# Mutations in a minibinder against Spiroplasma RuvX

The target is the Holliday junction resolvase RuvX from an unclassified Spiroplasma, or possibly one domain of it.

Target sequence: MKYLGLDVGSKTIGLAIGQGIISLSKTTINFPEYNFSQAINLVLQFIKQENPDIIIVGHPLNMNGTKSTTTIMVEDFVLQLKTKTNCEIILWDERLTSRSANQIMLTANVSRKKRKMNKDKLAAQLILQNYFDYLQHLAKAKKDK

Starting binder: NRALDRLYDRVKRYYDRNKDKVSDEERKYFEILDRNYHDRDSDESFFELLVSLLQKVIFLERQ

Modelled complex:
Amino acid sequence: MKYLGLDVGSKTIGLAIGQGIISLSKTTINFPEYNFSQAINLVLQFIKQENPDIIIVGHPLNMNGTKSTTTIMVEDFVLQLKTKTNCEIILWDERLTSRSANQIMLTANVSRKKRKMNKDKLAAQLILQNYFDYLQHLAKAKKDK
Amino acid sequence: NRALDRLYDRVKRYYDRNKDKVSDEERKYFEILDRNYHDRDSDESFFELLVSLLQKVIFLERQ
């Protein structure tokens, strides 16, 4: 089972790849701000290249669970992407991952400039890693019964 | 240093304590991390792997 993780922004998309245990960053796609037709075409090229089974897309809800303009933007991107690929697409709650990403970078004493440069690379990686860890937790809980 | 070394040590303690509970495939990722620890300050792939393993350890320890 091959997974592709996406962190969708207004002018960048972060990509990560994994097979259910460890996620690693792949690249960052750049496109003209809000040009999601171009963004989708670029993502489809990576889907063709990597041939994933499942795509995990960060769902950037507000901390109180309401939707922002960013949330709606990502949901619209996913709706369009679904029309163009057979991959299963899952929106994954970023509230579970965003705290860990910032904490990790601050604890590692990464400079402010380097944190900004690495933010997009790491966000997709951590979204996908949180998904893997959740699945591992569920599998362990079933076994311990 | 200091912060990076503490993060690595946390991951190492988890895998040392859980040898019988982790799959061979998962342990191989930690072995790659451990093998590359000597170059940790200059190796971006070390940092990326550390981030994923640390996230896993933090999540699993809280369960």
């Amino acid at each position: 089972m091959k997974y592709l993780g996406l962190d969708v922004g207004s002018k960048t998309i972060g990509l990560a790849i994994g097979q259910g245990i460890i996620s690693l960053s792949k690249t960052t796609i750049n496109f003209p701000e809000y040009n999601f037709s171009q963004a989708i075409n670029l993502v489809l090229q990576f889907i063709k290249q990597e041939n994933p089974d499942i795509i995990i897309v960060g769902h950037p809800l507000n901390m109180n669970g309401t939707k922002s303009t960013t949330t709606i933007m990502v949901e619209d991107f996913v709706l369009q992407l679904k029309t163009k690929t057979n991959c299963e697409i899952i929106l994954w709650d970023e509230r579970l991952t965003s705290r860990s990403a910032n904490q990790i970078m601050l604890t590692a004493n990464v400079s402010r400039k380097k944190r900004k440069m690495n933010k997009d690379k790491l966000a997709a990686q951590l979204i996908l890693q949180n998904y893997f860890d959740y699945l591992q937790h569920l599998a362990k809980a079933k076994k311990d019964k | 240093n200091r912060a990076l070394d503490r993060l690595y040590d946390r991951v190492k303690r988890y895998y040392d304590r859980n040898k019988d509970k982790v799959s061979d495939e998962e342990r191989k990722y930690f072995e790659i991390l451990d093998r590359n620890y000597h170059d940790r300050d200059s190796d971006e792939s070390f940092f990326e792997l550390l981030v994923s393993l640390l996230q896993k350890v933090i999540f699993l320890e809280r369960q």

All structures and binding effects described here are computed and would need confirmation by experiment.

(1) In the Glu44Ala/Leu49Tyr mutant, predicted recognition of the target is far poorer than in the parent, the best design so far. No reliable binding mode emerges. On the binder's third helix, Glu44 forms a salt bridge with target Lys121, while Leu49 grazes target Ile22 and Leu24. Alanine removes the charge and tyrosine adds bulk, but their effects cannot be separated.

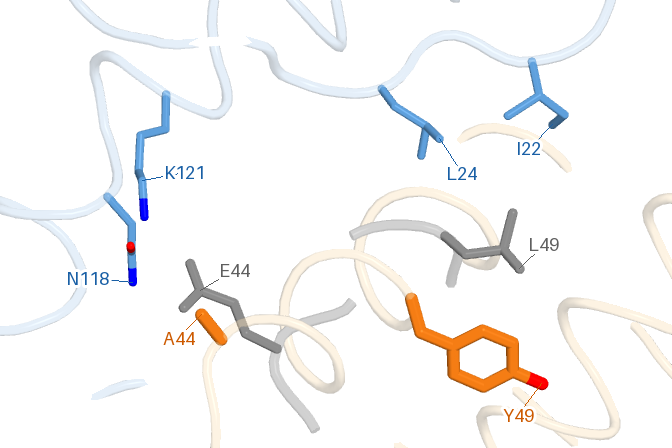
Glu44Ala/Leu49Tyr overlaid on the parent's pose near target Ile22, Leu24 and Lys121, with old side chains gray, new ones orange and target residues blue. These views use one predicted model apiece and draw its polar contacts as dashes; the text follows the consensus of the predictions, so the two can differ.

(2) The model indicates that Glu48Lys strengthens the interface. Both residues hydrogen-bond to target Ser25 and, through their own backbone, to target Gln125, but lysine also reaches the Ser25 backbone. Its amino group can donate to a carbonyl oxygen, as a carboxylate cannot, which may explain the gain. Elsewhere, binder Ile58 meets target Ser100, and binder Val51 loses contact with target Leu126. This mutant becomes the parent.

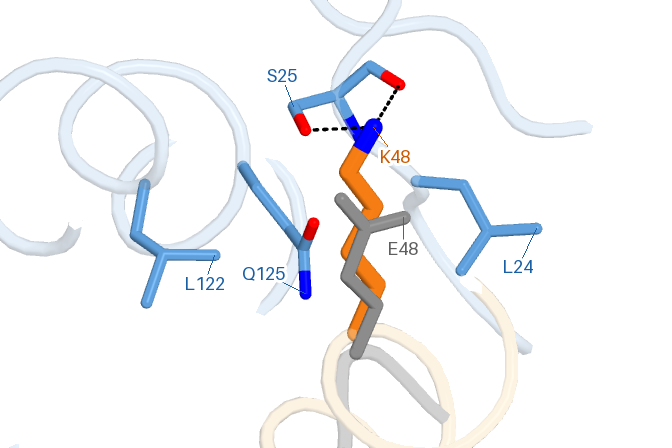
Glu48Lys beside target Leu24, Ser25 and Gln125.

(3) The Gln55Leu/Lys56Met mutant appears to have a much lower predicted affinity than the parent. Binder Gln55 lies against target Leu126 and Gln129 and hydrogen-bonds to the Leu126 backbone. Binder Lys56 forms a salt bridge with target Asp133, hydrogen-bonds to Gln136 and the Ile21 backbone, and rests against Ile21 and Asp133. Neither hydrophobic replacement can reproduce these polar bonds, and the model finds no dependable arrangement.

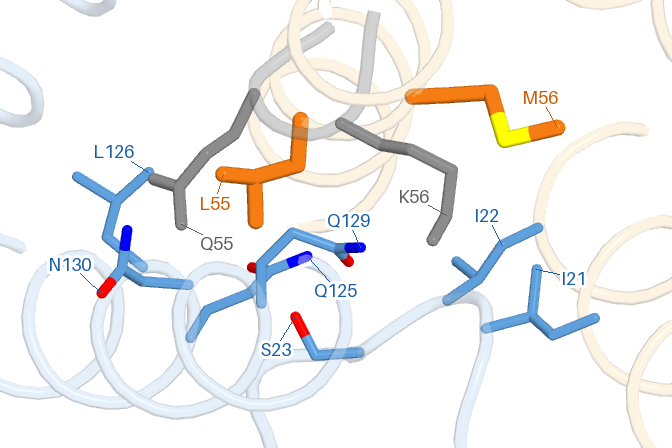
Gln55Leu/Lys56Met with target Ile21, Leu126 and Gln129.

(4) With Leu53Lys, modelled recognition falls far below that of the parent. Leu53, on the third helix, covers target Ile22; with lysine, the binder has no well-defined placement. A charged group is probably costly to hold against this hydrophobic side chain.

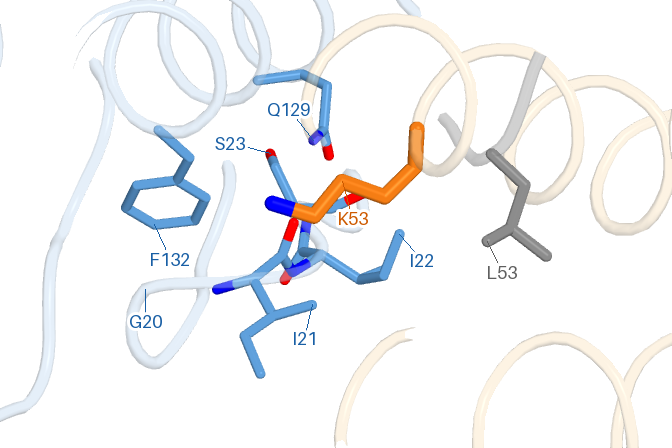
Leu53Lys overlaid on the parent's pose near target Ile21, Ile22 and Ser23.

(5) According to the model, Arg6Ser leaves the interface essentially intact. Neither residue makes a lasting target contact from this position on the first helix, which is consistent with its indifference to size and charge. The parent is retained.

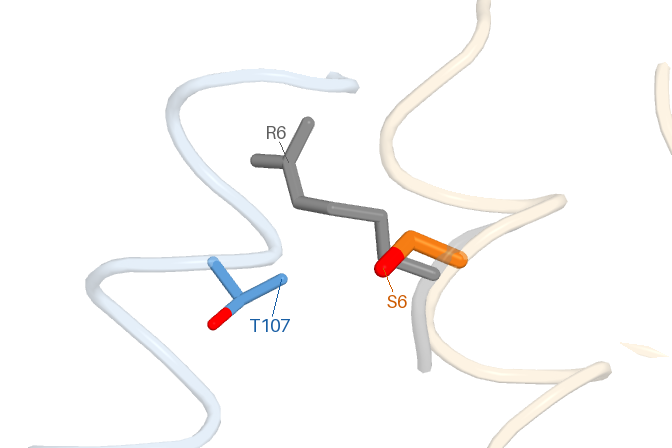
Arg6Ser near target Thr107.

(6) The expected affinity of the Lys56Val mutant is much lower than the parent's, and no credible complex is obtained. Here position 56 changes alone. Valine is too short and nonpolar to link target Ile21, Asp133 and Gln136, so the loss of that network is the likely cause. Its modest helix propensity may add to the penalty.

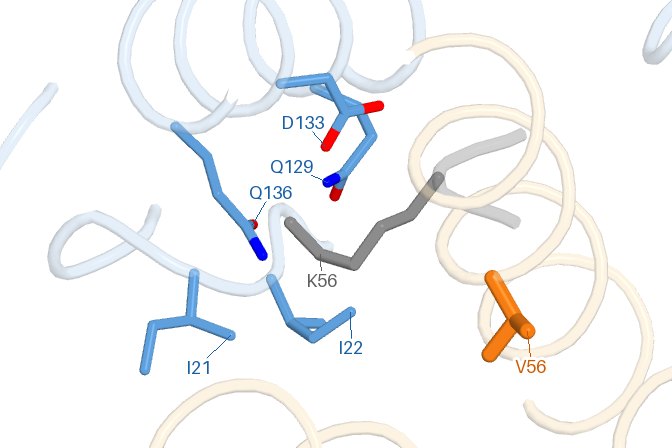
Lys56Val overlaid on the parent's pose near target Ile21, Asp133 and Gln136.

(7) In the Glu25Arg/Glu44Ala mutant, computed recognition is far poorer than in the parent. Glu25, on the binder's second helix, leans on target Ile21. Arginine reverses its charge while alanine again removes the salt bridge to target Lys121. The binding mode becomes uncertain, and either mutation could be responsible.

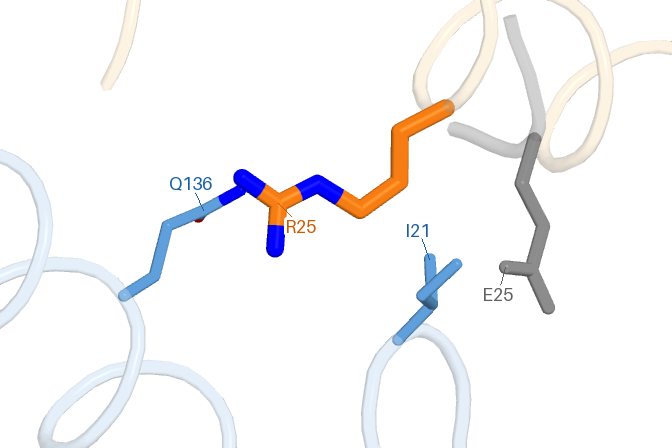
Glu25Arg near target Ile21 and Gln136.

(8) Modelling suggests that Glu44Trp/Phe59Arg greatly weakens the interface. Trp44 trades the salt bridge for packing against target Asn118, Lys121 and Leu122. Arg59 gains a salt bridge to target Asp133 but abandons Tyr134 and His137, both of which the phenyl ring touches. Binder Lys48, Ser52 and Gln55 also lose a hydrogen bond each. The new contacts apparently fail to repay these losses, although the cost cannot be divided between the mutations.

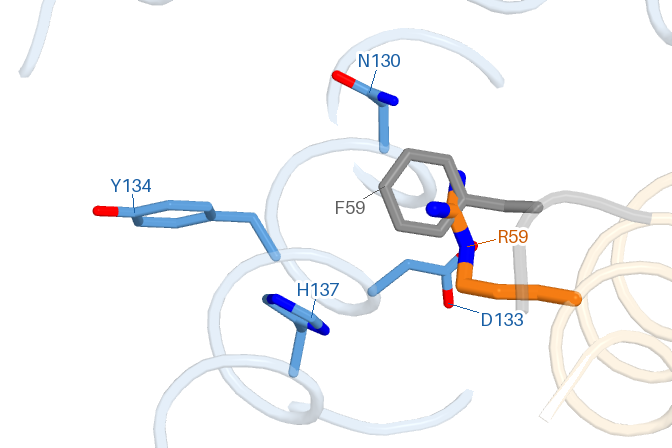
Phe59Arg with target Asp133, Tyr134 and His137.

(9) The Leu54Ile mutant seems to have about the same predicted affinity as the parent. Both isomers sit against target Ile104, suggesting that this contact tolerates a change in branching. Binder Ile58 loses its contact with target Ser100 at no evident cost. The mutation is not carried forward.

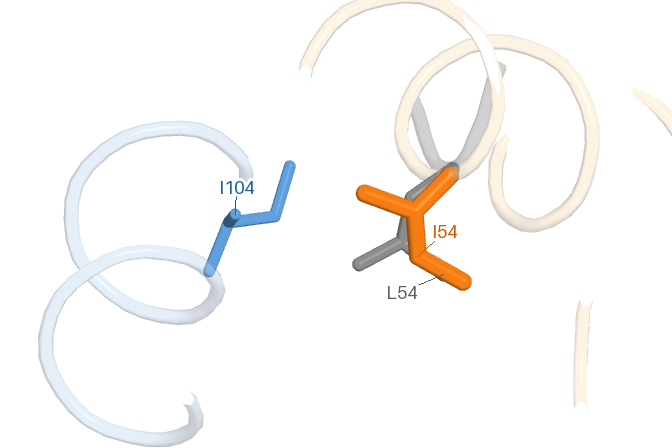
Leu54Ile beside target Ile104.

(10) For Lys56Leu/Arg62Leu, predicted recognition is much poorer than for the parent, with no trustworthy placement of the binder. Arg62, near the end of the third helix, only brushes target Ser100, whereas Lys56 holds the polar network around target Asp133. By analogy with Lys56Val, the leucine at 56 is probably the main liability.

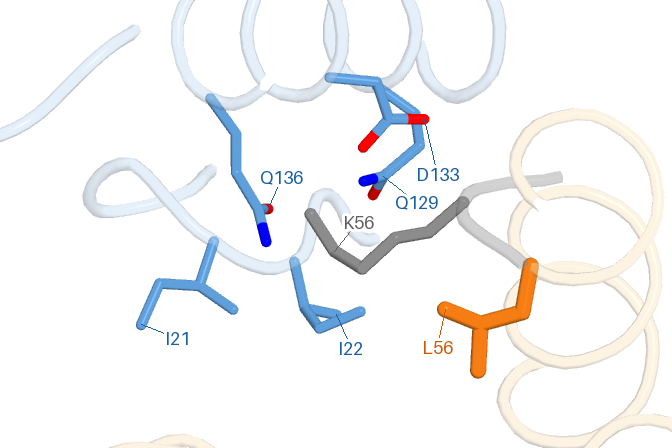
Lys56Leu overlaid on the parent's pose near target Ile21, Asp133 and Gln136.

(11) In the model, Phe59Tyr leaves the interface about as strong as before. Tyrosine keeps the ring contacts with target Asp133, Tyr134 and His137, and its hydroxyl adds no hydrogen bond. The salt bridge from binder Glu44 to target Lys121 disappears, hinting that this pair is not essential. The parent stays unchanged.

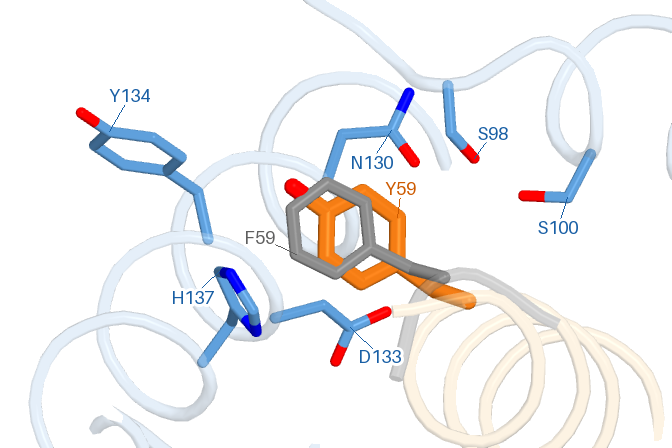
Phe59Tyr with target Asp133, Tyr134 and His137.

(12) The Leu54Lys mutant's computed affinity is far below the parent's. In place of leucine's contact with target Ile104, there is no consistent binding mode. Since isoleucine is tolerated, the position seems to need hydrophobic character more than one exact shape.

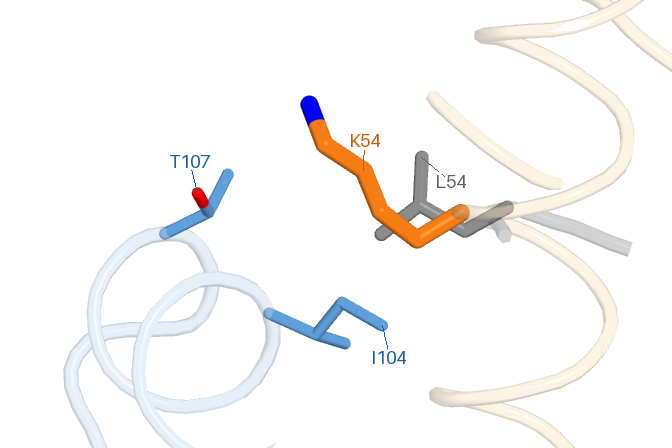
Leu54Lys near target Ile104 and Thr107.

(13) In the Arg62Asn mutant, recognition is predicted to roughly equal that of the parent. The shorter asparagine gives up a glancing contact with target Ser100, and binder Ile58 also leaves that residue. Both contacts appear dispensable, and the parent is kept.

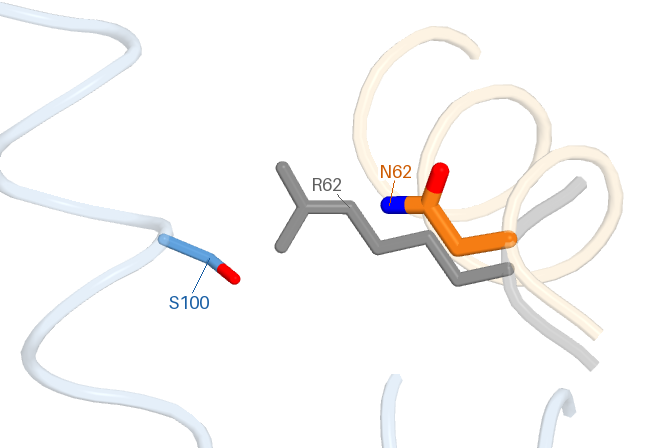
Arg62Asn near target Ser100.

(14) The model finds that Glu25Asp/Val51Arg severely weakens the interface, leaving the binder's position unresolved. Aspartate shortens the side chain that meets target Ile21. Arginine puts a long, charged group where binder Val51 nestles against target Leu122. The second change is chemically the more drastic, but neither is tested alone.

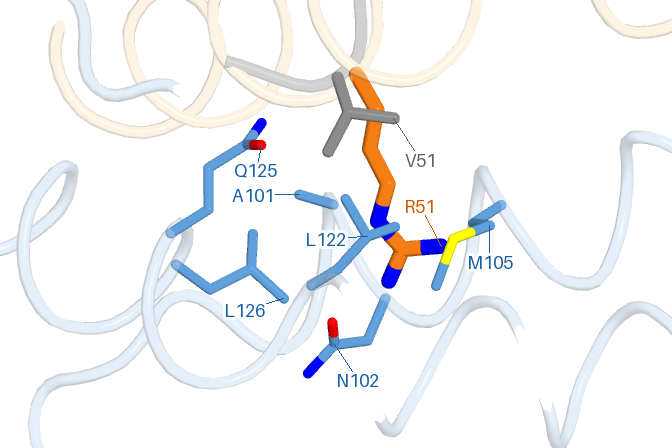
Val51Arg overlaid on the parent's pose near target Met105, Leu122 and Leu126.

(15) The Ala3Ser/Leu60Ile mutant appears to have a higher predicted affinity than the parent. On the first helix, Ala3 only skims target Thr107, whereas Ser3 rests on target Ala108 and hydrogen-bonds to its backbone. On the third, Ile60 gives up leucine's contact with target Gln136. Binder Lys48 loses one hydrogen bond to target Ser25, and binder Ile58 leaves target Ser100 and Ile104. The serine's new bond is a plausible source of the gain, but its contribution is not isolated. Both mutations enter the new parent.

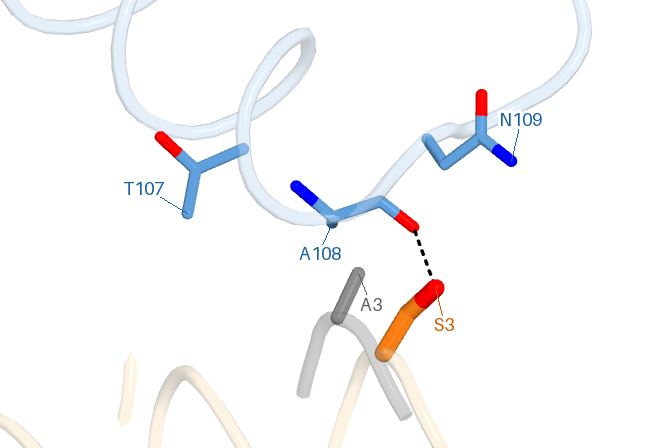
Ala3Ser beside target Thr107, Ala108 and Asn109.

(16) With Leu7Gln/Lys56Met, modelled recognition is far poorer than in the parent. Leu7, on the first helix, packs against target Thr107 and Ala108, but neither Gln7 nor Met56 keeps a stable target contact. The binder shifts, losing the contacts of its Tyr29 and Lys48 with target Ile21 and Ser25, respectively, and the hydrogen bond from its Ser52 to target Gln129. Removing Lys56 could suffice, so the cost of Leu7Gln remains unknown.

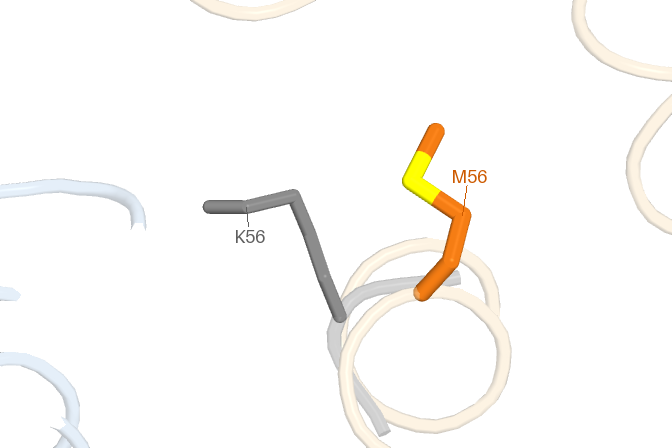
Lys56Met, with the parent overlaid on the mutant's pose.

(17) The calculations indicate that Gln55Arg greatly weakens the interface, and they yield no convincing complex. In the parent, Gln55 fits among target Ile104, Leu126 and Gln129 while hydrogen-bonding to the Leu126 backbone. Arginine can also donate hydrogen bonds, but is probably too large and too strongly solvated for this partly hydrophobic site.

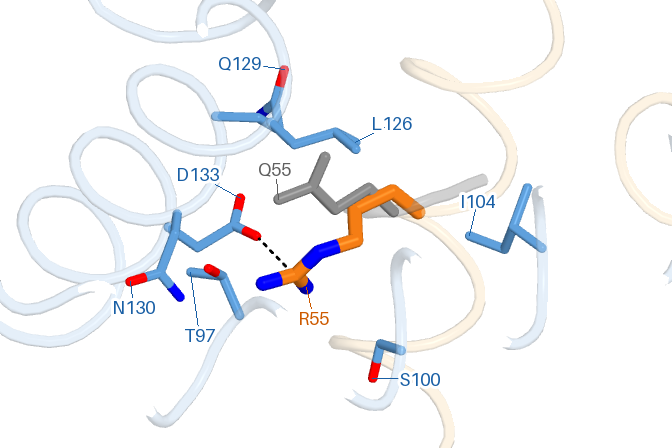
Gln55Arg with target Ile104, Leu126 and Gln129.

(18) The expected affinity of the Phe47Ser mutant is much lower than the parent's. Phe47, on the third helix, lays its ring against target Met105 and Asn118. With serine, the binding mode is poorly defined, presumably because so small and polar a residue cannot supply the same packing surface.

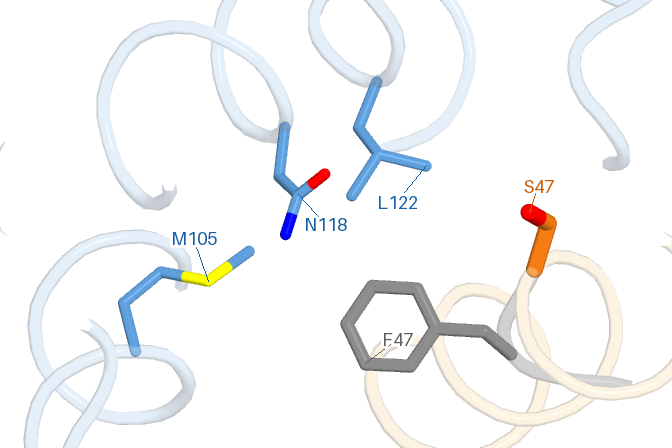
Phe47Ser overlaid on the parent's pose near target Met105, Asn118 and Leu122.

The best design overall is mutant 15, which carries Ala3Ser/Glu48Lys/Leu60Ile. Its predicted binding is far better than that of the starting binder, and its interface is modelled with confidence.

Final binder: NRSLDRLYDRVKRYYDRNKDKVSDEERKYFEILDRNYHDRDSDESFFKLLVSLLQKVIFIERQ

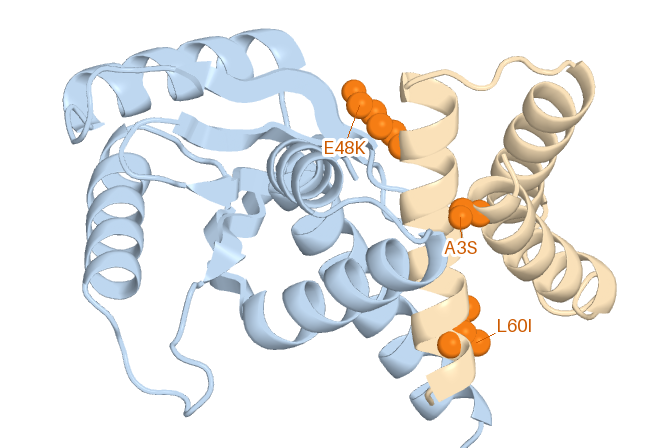
The whole final complex, with the target pale blue, the binder pale orange and the side chains that differ from the start as orange spheres.

The predictions favor a binder whose third helix combines hydrophobic packing with well-placed polar groups. They call for a large nonpolar residue at 47 against target Met105, leucine at 53 against target Ile22, and leucine or isoleucine at 54 against target Ile104. Phenylalanine or tyrosine suits position 59, beside target Tyr134 and His137. Among polar residues, they favor Lys48 at target Ser25, Gln55 at the target Leu126 backbone, and Lys56 linking target Ile21, Asp133 and Gln136. Binder Ser52 hydrogen-bonds to target Ser23, Gln125 and Gln129, although it is never varied. Ser3, bonded to target Ala108, is favored together with Ile60, while positions 6 and 62 accept smaller polar residues.

The changes to avoid, on these predictions, are a hydrophobic residue at 56, a positive charge at 53, 54 or 55, and a small polar residue at 47. Keeping Leu7, Glu25, Glu44, Leu49, Val51 and an aromatic ring at 59 is prudent, though the evidence against replacing them comes only from double mutants.